The starting design is a nanobody that sits against a largely helical surface of the Nitrososphaera output domain-containing protein, holding it with CDR2 and CDR3.

Target sequence: MVDAETLAEAILDSLKEIFGPPVFHSLMELIAEDYLGEMDARTAIIERPDLFERAFVGLLGEAGKKILADICEGLCAEFLLDENAADLKTGDLAECMAIIIPKS

Starting nanobody: QVQLVESGGGSVQAGGSLRLSCAASGYTFSDYASGWFRQAPGKEREGVAALYFGGSFKYYADSVKGRFTVSLDNAKNTVYLQMNSLKPEDTALYYCAAKDLSSAYGNLFDNADYWGQGTQVTVSA

Folding the sequences together gives this model.
């Protein structure tokens, strides 16, 4: 089953592919230092995805929203069993993660 | 058709400055990552600086932070690299490059779509 740590790693891997390692690390460092206080990006995605998204979109604007929406769409397609999972709409990282992580 | 043409290279003494220009045509800066690479003789090509999303985010390699500034002029369709406090180790062939972000993701420095021909920068001790 998928948990928040697994999703956080998938999200970070997707961002690393989009930007490449040196740019990705620079971007994550900037977000953490300027927007997340003492929380690093991975911990923010796991514990406060709403805060991570606000920081990411605050820095990158509309491009940031589109990037996270595309990642969410891909996560739904990868981690949900329904063949129509890629059609699920979510504009919110926290909602995307809540949909994918099963409740017990 | 995307085209990139670099200019502004030359010879300068250490501590000097140069400004490189990359005249771009056939694309919109907001849809592309645009940046600069360099390659010294006998070394691998390395990414130097880039701007994303029309300048909303800028990246610099550690070796040039605080000395180089990447910028753009939308009216002239031109990307600039301002190089200050130049060192002999900055000597290289400098390339402008671009990556289309509107149709597919991929990183500029590993998978650029378009390249200029390069302009030589030589820094004397």

Residues are numbered sequentially along each chain, not by an antibody scheme. In CDR2, Y52 rests on target F19 and V23, F53 on F19, L60 and A63, F57 on V23, L27 and L30, and Y59 on P22, V23 and S26. In CDR3, Y105 lies against target I18 and hydrogen-bonds to D70, N107 meets F19 and G20, and F109 touches V23. All structures and changes in binding described here are computed, not measured.

## Design 1: positions 59 and 110

Y59->N + D110->E is predicted to be strongly deleterious, and the complex cannot be placed reliably. Binder Y59 covers target P22, V23 and S26, whereas D110 has no steady partner. A small, polar asparagine probably replaces that ring poorly, though the two substitutions are not separated. The starting design stands.

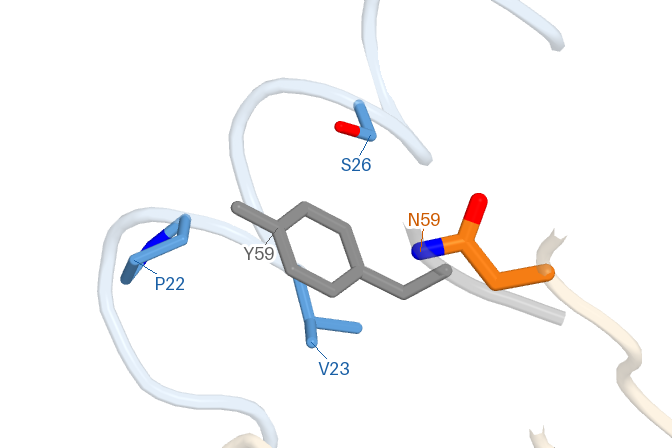
Y59->N beside target P22, V23 and S26, with the old side chain gray, the new one orange and target residues blue. The close-ups each come from a single predicted structure, whose polar contacts are dashed; the text goes by what most predictions agree on, which may be fewer bonds.

## Design 2: positions 56, 59, 106 and 110

With S56->T + Y59->F + G106->Y + D110->E, predicted affinity increases. Binder G106 only grazes target E17 and I18, but Y106 packs against I18, F19 and I67 and forms a backbone hydrogen bond with I18. E110 reaches target G20 and P21, F59 keeps the tyrosine's contacts, and T56, like the serine, just brushes target L59.

Nearby, binder Y105 gains contact with E17. N107 trades its packing on F19 and G20 for a backbone hydrogen bond with I18, and Y52 loses F19. The added hydrophobic burial is a plausible source of the gain, but no substitution can be credited alone. All four carry forward in the best design so far.

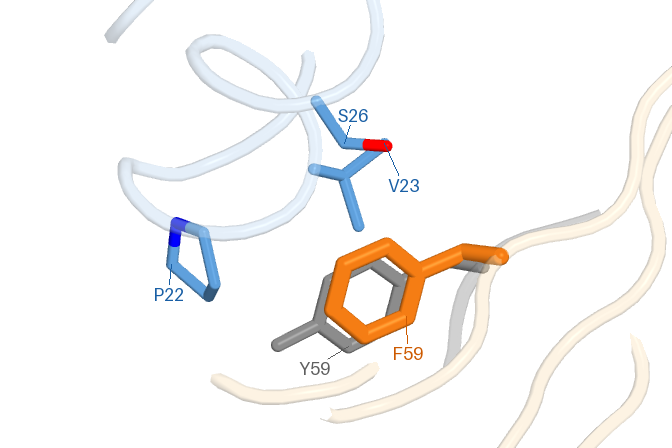
Y59->F with target P22, V23 and S26.

## Design 3: positions 57 and 110

F57->G + E110->L scores far below design 2 and yields no dependable pose. Glycine removes the ring that covers target V23, L27 and L30, while leucine puts a nonpolar group in place of the glutamate beside G20 and P21. Either could be costly.

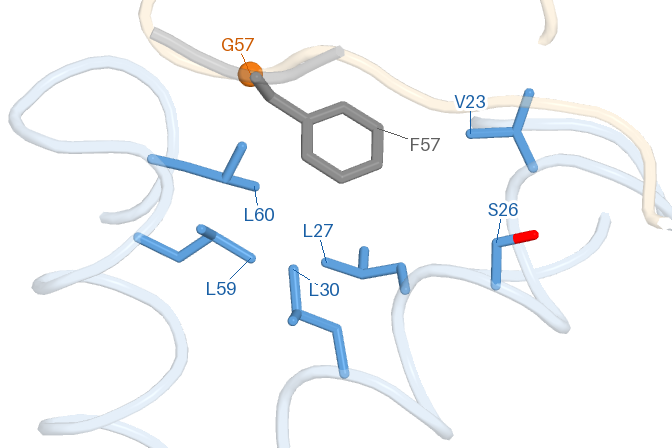
F57->G near target V23, L27 and L30.

## Design 4: positions 57, 59 and 110

Predicted binding is much weaker for F57->W + F59->L + E110->N, whose placement is uncertain. Tryptophan may be too broad for the site on target L27 and L30, and leucine lacks the flat face that F59 offers to P22. Asparagine also shortens the side chain that reaches G20 and P21.

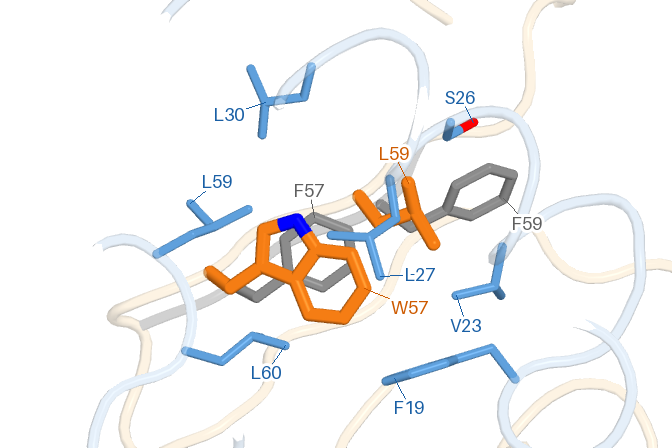
F57->W + F59->L near target V23, S26, L27 and L30.

## Design 5: positions 106 and 110

Y106->N + E110->I is predicted to bind far worse, with no trustworthy model of the complex. Binder Y106 lies among target I18, F19 and I67, hydrophobic neighbors that a short amide would cover poorly. The glutamate beside G20 and P21 is lost too, so the cause remains shared.

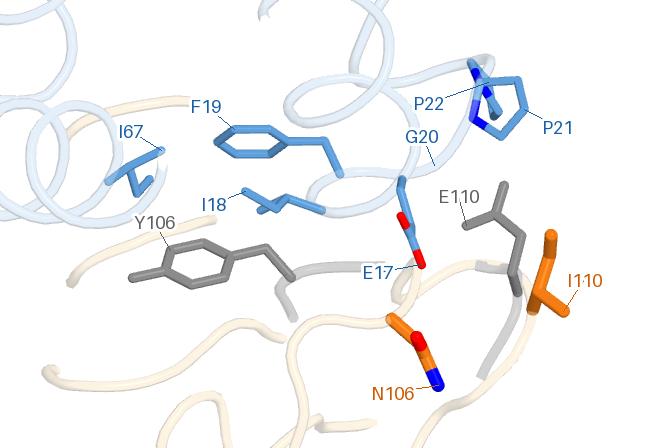
Y106->N + E110->I laid onto the earlier design's pose, near target I18, F19, G20, P21 and I67.

## Design 6: positions 105 and 107

Predicted affinity decreases with Y105->G + N107->Q. In design 2, binder Y105 packs against target E17 and I18 and hydrogen-bonds to E17; glycine merely skims I18. Q107 gives up the backbone bond to I18, instead bonding to the backbone of E17 and touching F19 and G20. These new contacts apparently do not repay the losses.

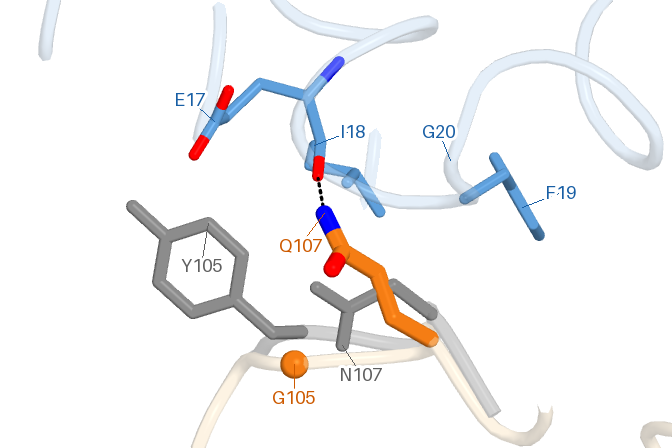
N107->Q + Y105->G with target E17, I18, F19 and G20.

## Design 7: positions 52, 105 and 107

Y52->H + Y105->R + N107->R falls far below the best design so far, and no convincing pose emerges. Histidine offers target V23 a smaller, more polar ring. Although arginine could in principle pair with target E17, two long cations may be hard to accommodate around the nonpolar I18.

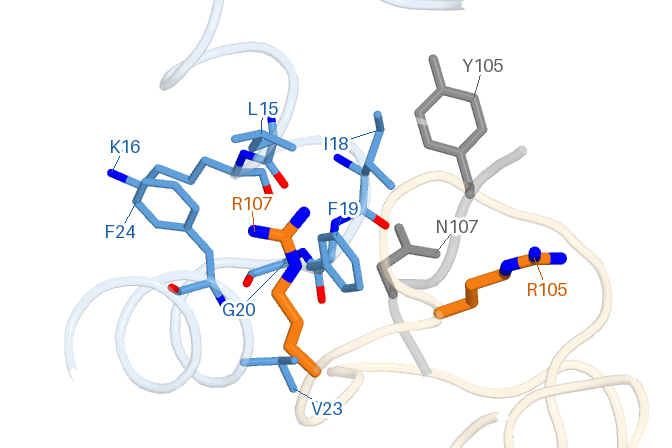
Y105->R + N107->R laid onto the earlier design's pose, near target K16, I18, F19 and G20.

## Design 8: positions 59 and 107

For F59->M + N107->F, predicted binding weakens sharply and the docking becomes unreliable. Flexible methionine replaces a rigid ring on target P22, V23 and S26. Binder N107 holds I18 through its backbone, and a bulky phenylalanine might disturb that close approach.

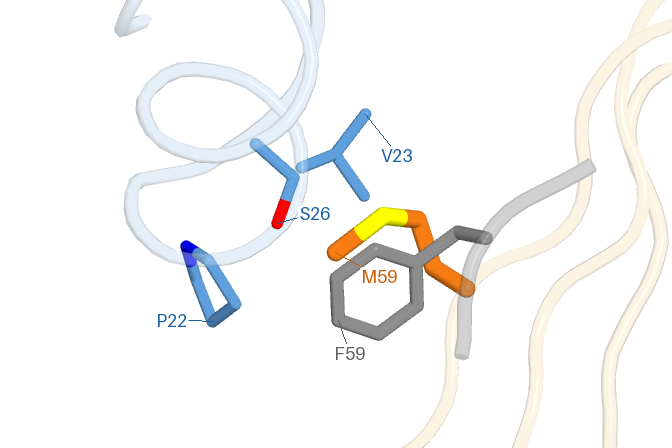
F59->M beside target P22, V23 and S26.

## Design 9: positions 57 and 59

F57->I + F59->Y is predicted to be highly deleterious and leaves the pose unresolved. Tyrosine at binder position 59 makes the same contacts as phenylalanine in the starting design, so suspicion falls more on I57. Its branched side chain may not span target V23, L27 and L30 as the ring does.

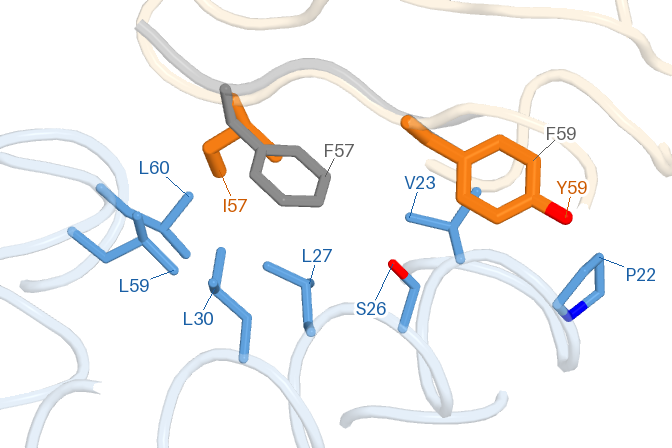
F57->I + F59->Y laid onto the earlier design's pose, near target P22, V23, S26, L27 and L30.

## Design 10: positions 52, 59, 105 and 110

Y52->F + F59->W + Y105->F + E110->R scores far below design 2. Binder F52 keeps target V23, W59 still covers P22 and V23 while adding hydrogen bonds to S26 and the P22 backbone, and N107 regains F19 and G20. However, F105 loses E17 and hardly reaches I18, and R110 finds no steady partner. The CDR3 losses may outweigh the gains; new hydrogen bonds do not guarantee a better prediction.

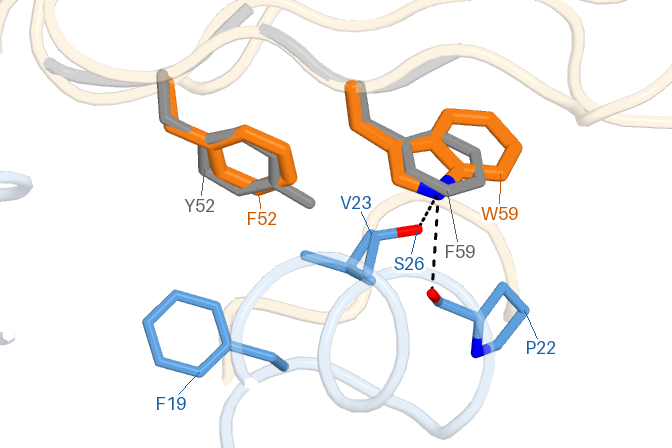
F59->W + Y52->F with target F19, P22, V23 and S26.

## Design 11: positions 53, 59, 105 and 106

A large drop in predicted affinity follows F53->L + F59->W + Y105->F + Y106->L, with no credible pose. The leucines replace rings that rest on target L60 and A63 and on I18, F19 and I67, so hydrophobicity alone may not suffice there. W59 and F105, both shared with design 10, could also be responsible.

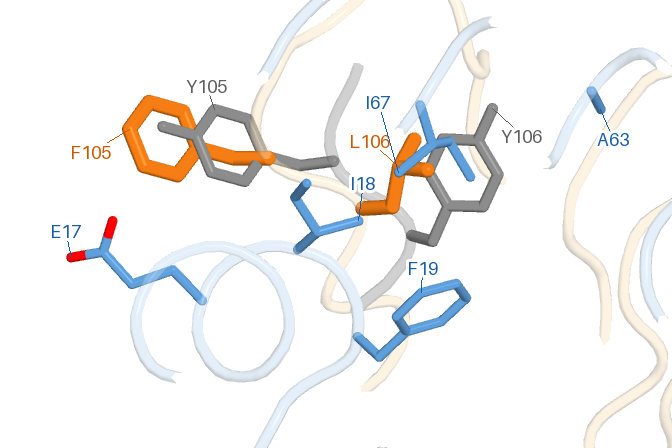
Y106->L + Y105->F near target E17, I18, F19, A63 and I67.

## Design 12: positions 57, 59, 104 and 106

F57->L + F59->Y + A104->R + Y106->G is predicted to bind much worse and cannot be positioned with confidence. Glycine strips away the side chain that meets target I18, F19 and I67, and leucine offers less surface to L27 and L30. Arginine adds bulk and charge where alanine scarcely touches I18.

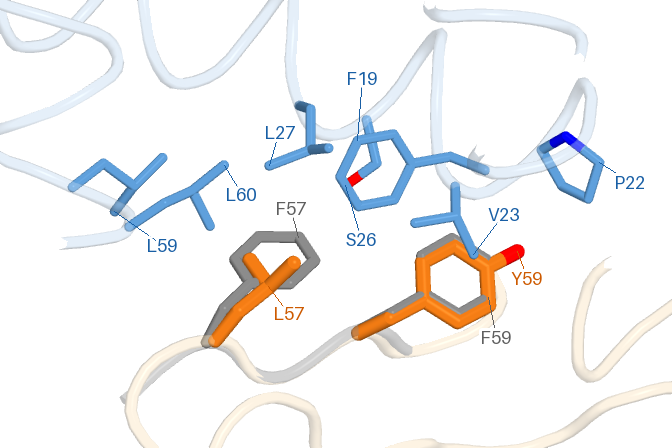
F57->L + F59->Y laid onto the earlier design's pose, near target P22, V23, S26 and L27.

## Design 13: positions 52, 57 and 105

Y52->V + F57->L + Y105->F makes predicted binding far weaker, again without a settled pose. Two binder rings around target V23 become smaller aliphatic groups, which probably loosens CDR2 packing. F105 also lacks the hydroxyl for bonding to target E17.

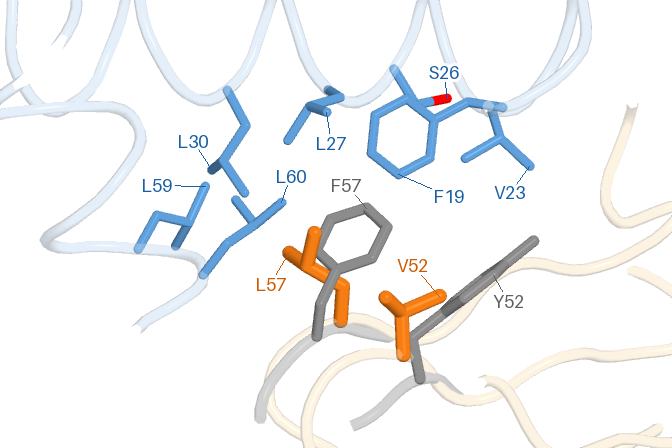
F57->L + Y52->V near target F19, V23, L27 and L30.

## Design 14: positions 52, 56 and 110

Y52->F + T56->F + E110->A scores much lower than design 2, and its pose is doubtful. F52 keeps its contact with target V23 in design 10, so the other substitutions may matter more. Phenylalanine could crowd target L59, which threonine only brushes, and alanine may fall short of G20 and P21.

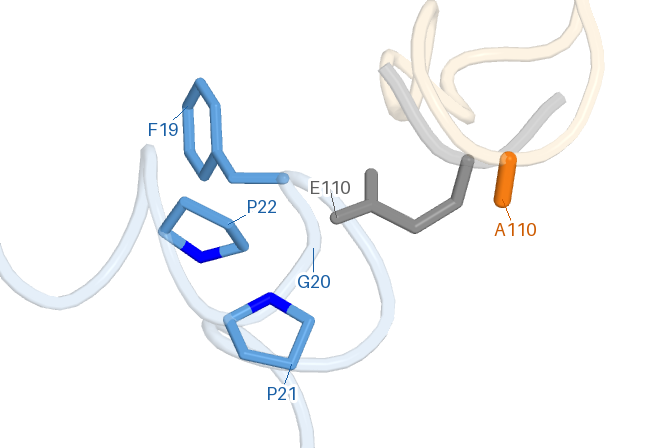
E110->A near target F19, G20, P21 and P22.

## Design 15: positions 105 and 109

Y105->M + F109->L is predicted to be beneficial. Binder M105 keeps the packing on target E17 and I18 without the tyrosine's hydrogen bond, so that bond appears dispensable here. L109 touches target P22 as well as V23, where phenylalanine meets only V23. The pair may simply fit this surface more closely, and both carry forward in the best design so far.

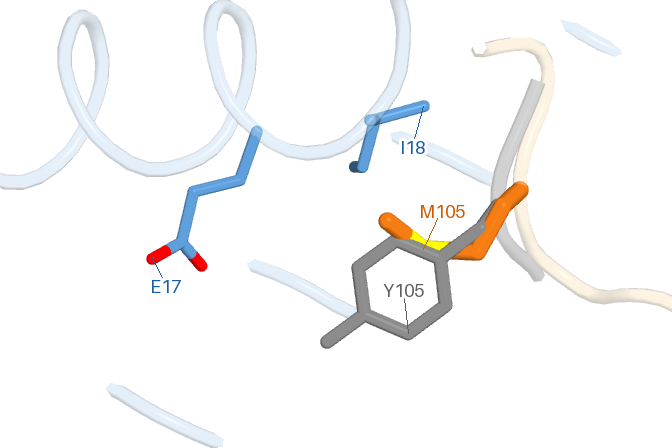
Y105->M with target E17 and I18.

## Design 16: positions 57, 59 and 106

Against design 15, F57->Y + F59->Y + Y106->I is predicted to be severely deleterious, giving no reliable complex. Binder F57 now rests on target S26, L27 and L30, where an added hydroxyl might be awkward to bury. Isoleucine also removes the ring that covers I18, F19 and I67.

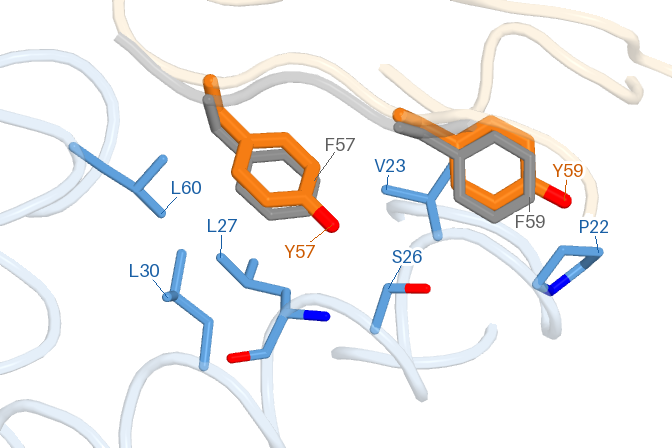
F57->Y + F59->Y near target P22, V23, S26, L27 and L30.

## Design 17: positions 105 and 107

Predicted affinity falls steeply with M105->L + N107->G, and the binding mode is unclear. Branched leucine may not follow target E17 and I18 as methionine does. Glycine can still make a backbone hydrogen bond to I18, but its flexibility may loosen the loop that presents it.

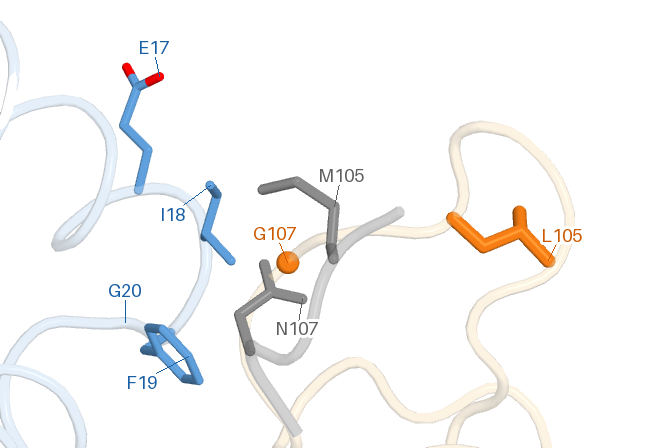
N107->G + M105->L laid onto the earlier design's pose, near target E17, I18, F19 and G20.

## Design 18: positions 34, 104 and 111

S34->T + A104->G + N111->D scores above design 15. Binder positions 34, in CDR1, and 111, in CDR3, have no steady target contact before or after, and G104 grazes target I18 much as alanine does. The contacts do not explain the gain. All three substitutions are kept.

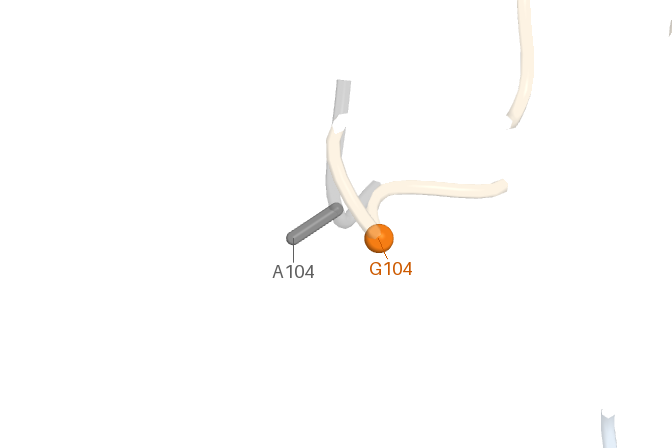
A104->G, with no target residue close enough to be drawn.

## What the predictions favor

Design 18 is the best overall, with a confidently modelled interface and far stronger predicted binding than the start. It carries S34->T + S56->T + Y59->F + A104->G + Y105->M + G106->Y + F109->L + D110->E + N111->D.

Final nanobody: QVQLVESGGGSVQAGGSLRLSCAASGYTFSDYATGWFRQAPGKEREGVAALYFGGTFKFYADSVKGRFTVSLDNAKNTVYLQMNSLKPEDTALYYCAAKDLSSGMYNLLEDADYWGQGTQVTVSA

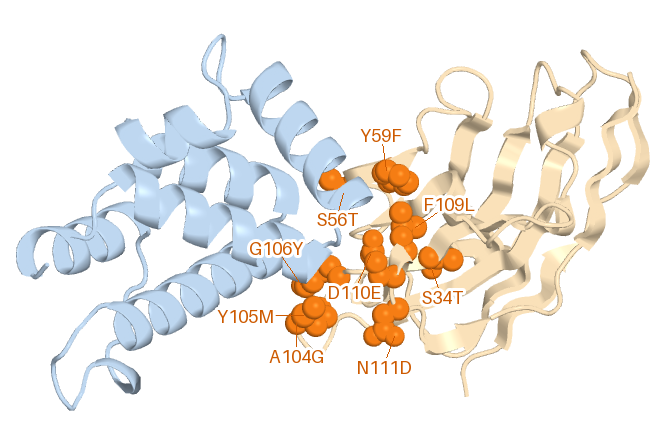
The final complex, with the target pale blue, the binder pale orange and side chains that differ from the start as orange spheres.

The predictions favor broad, mostly nonpolar coverage of this target. In CDR2 that means aromatic rings: binder Y52 on target V23, F53 on L60 and A63, F57 on S26, L27 and L30, and F59 on P22, V23 and S26. A compact T56 sits against target L59.

In CDR3, they favor binder Y106 against target I18, F19 and I67, with both Y106 and N107 hydrogen-bonded backbone to backbone with I18. Flexible M105 suits target E17 and I18, aliphatic L109 suits P22 and V23, and E110 lies beside G20.

Substitutions to avoid are those that shrink the CDR2 rings or put arginine at the CDR3 contacts. Every design that replaces binder F57, Y106, N107 or E110 is predicted to bind worse, even when the replacement is chemically similar. Because substitutions always come in groups, these preferences are inferences from recurring patterns.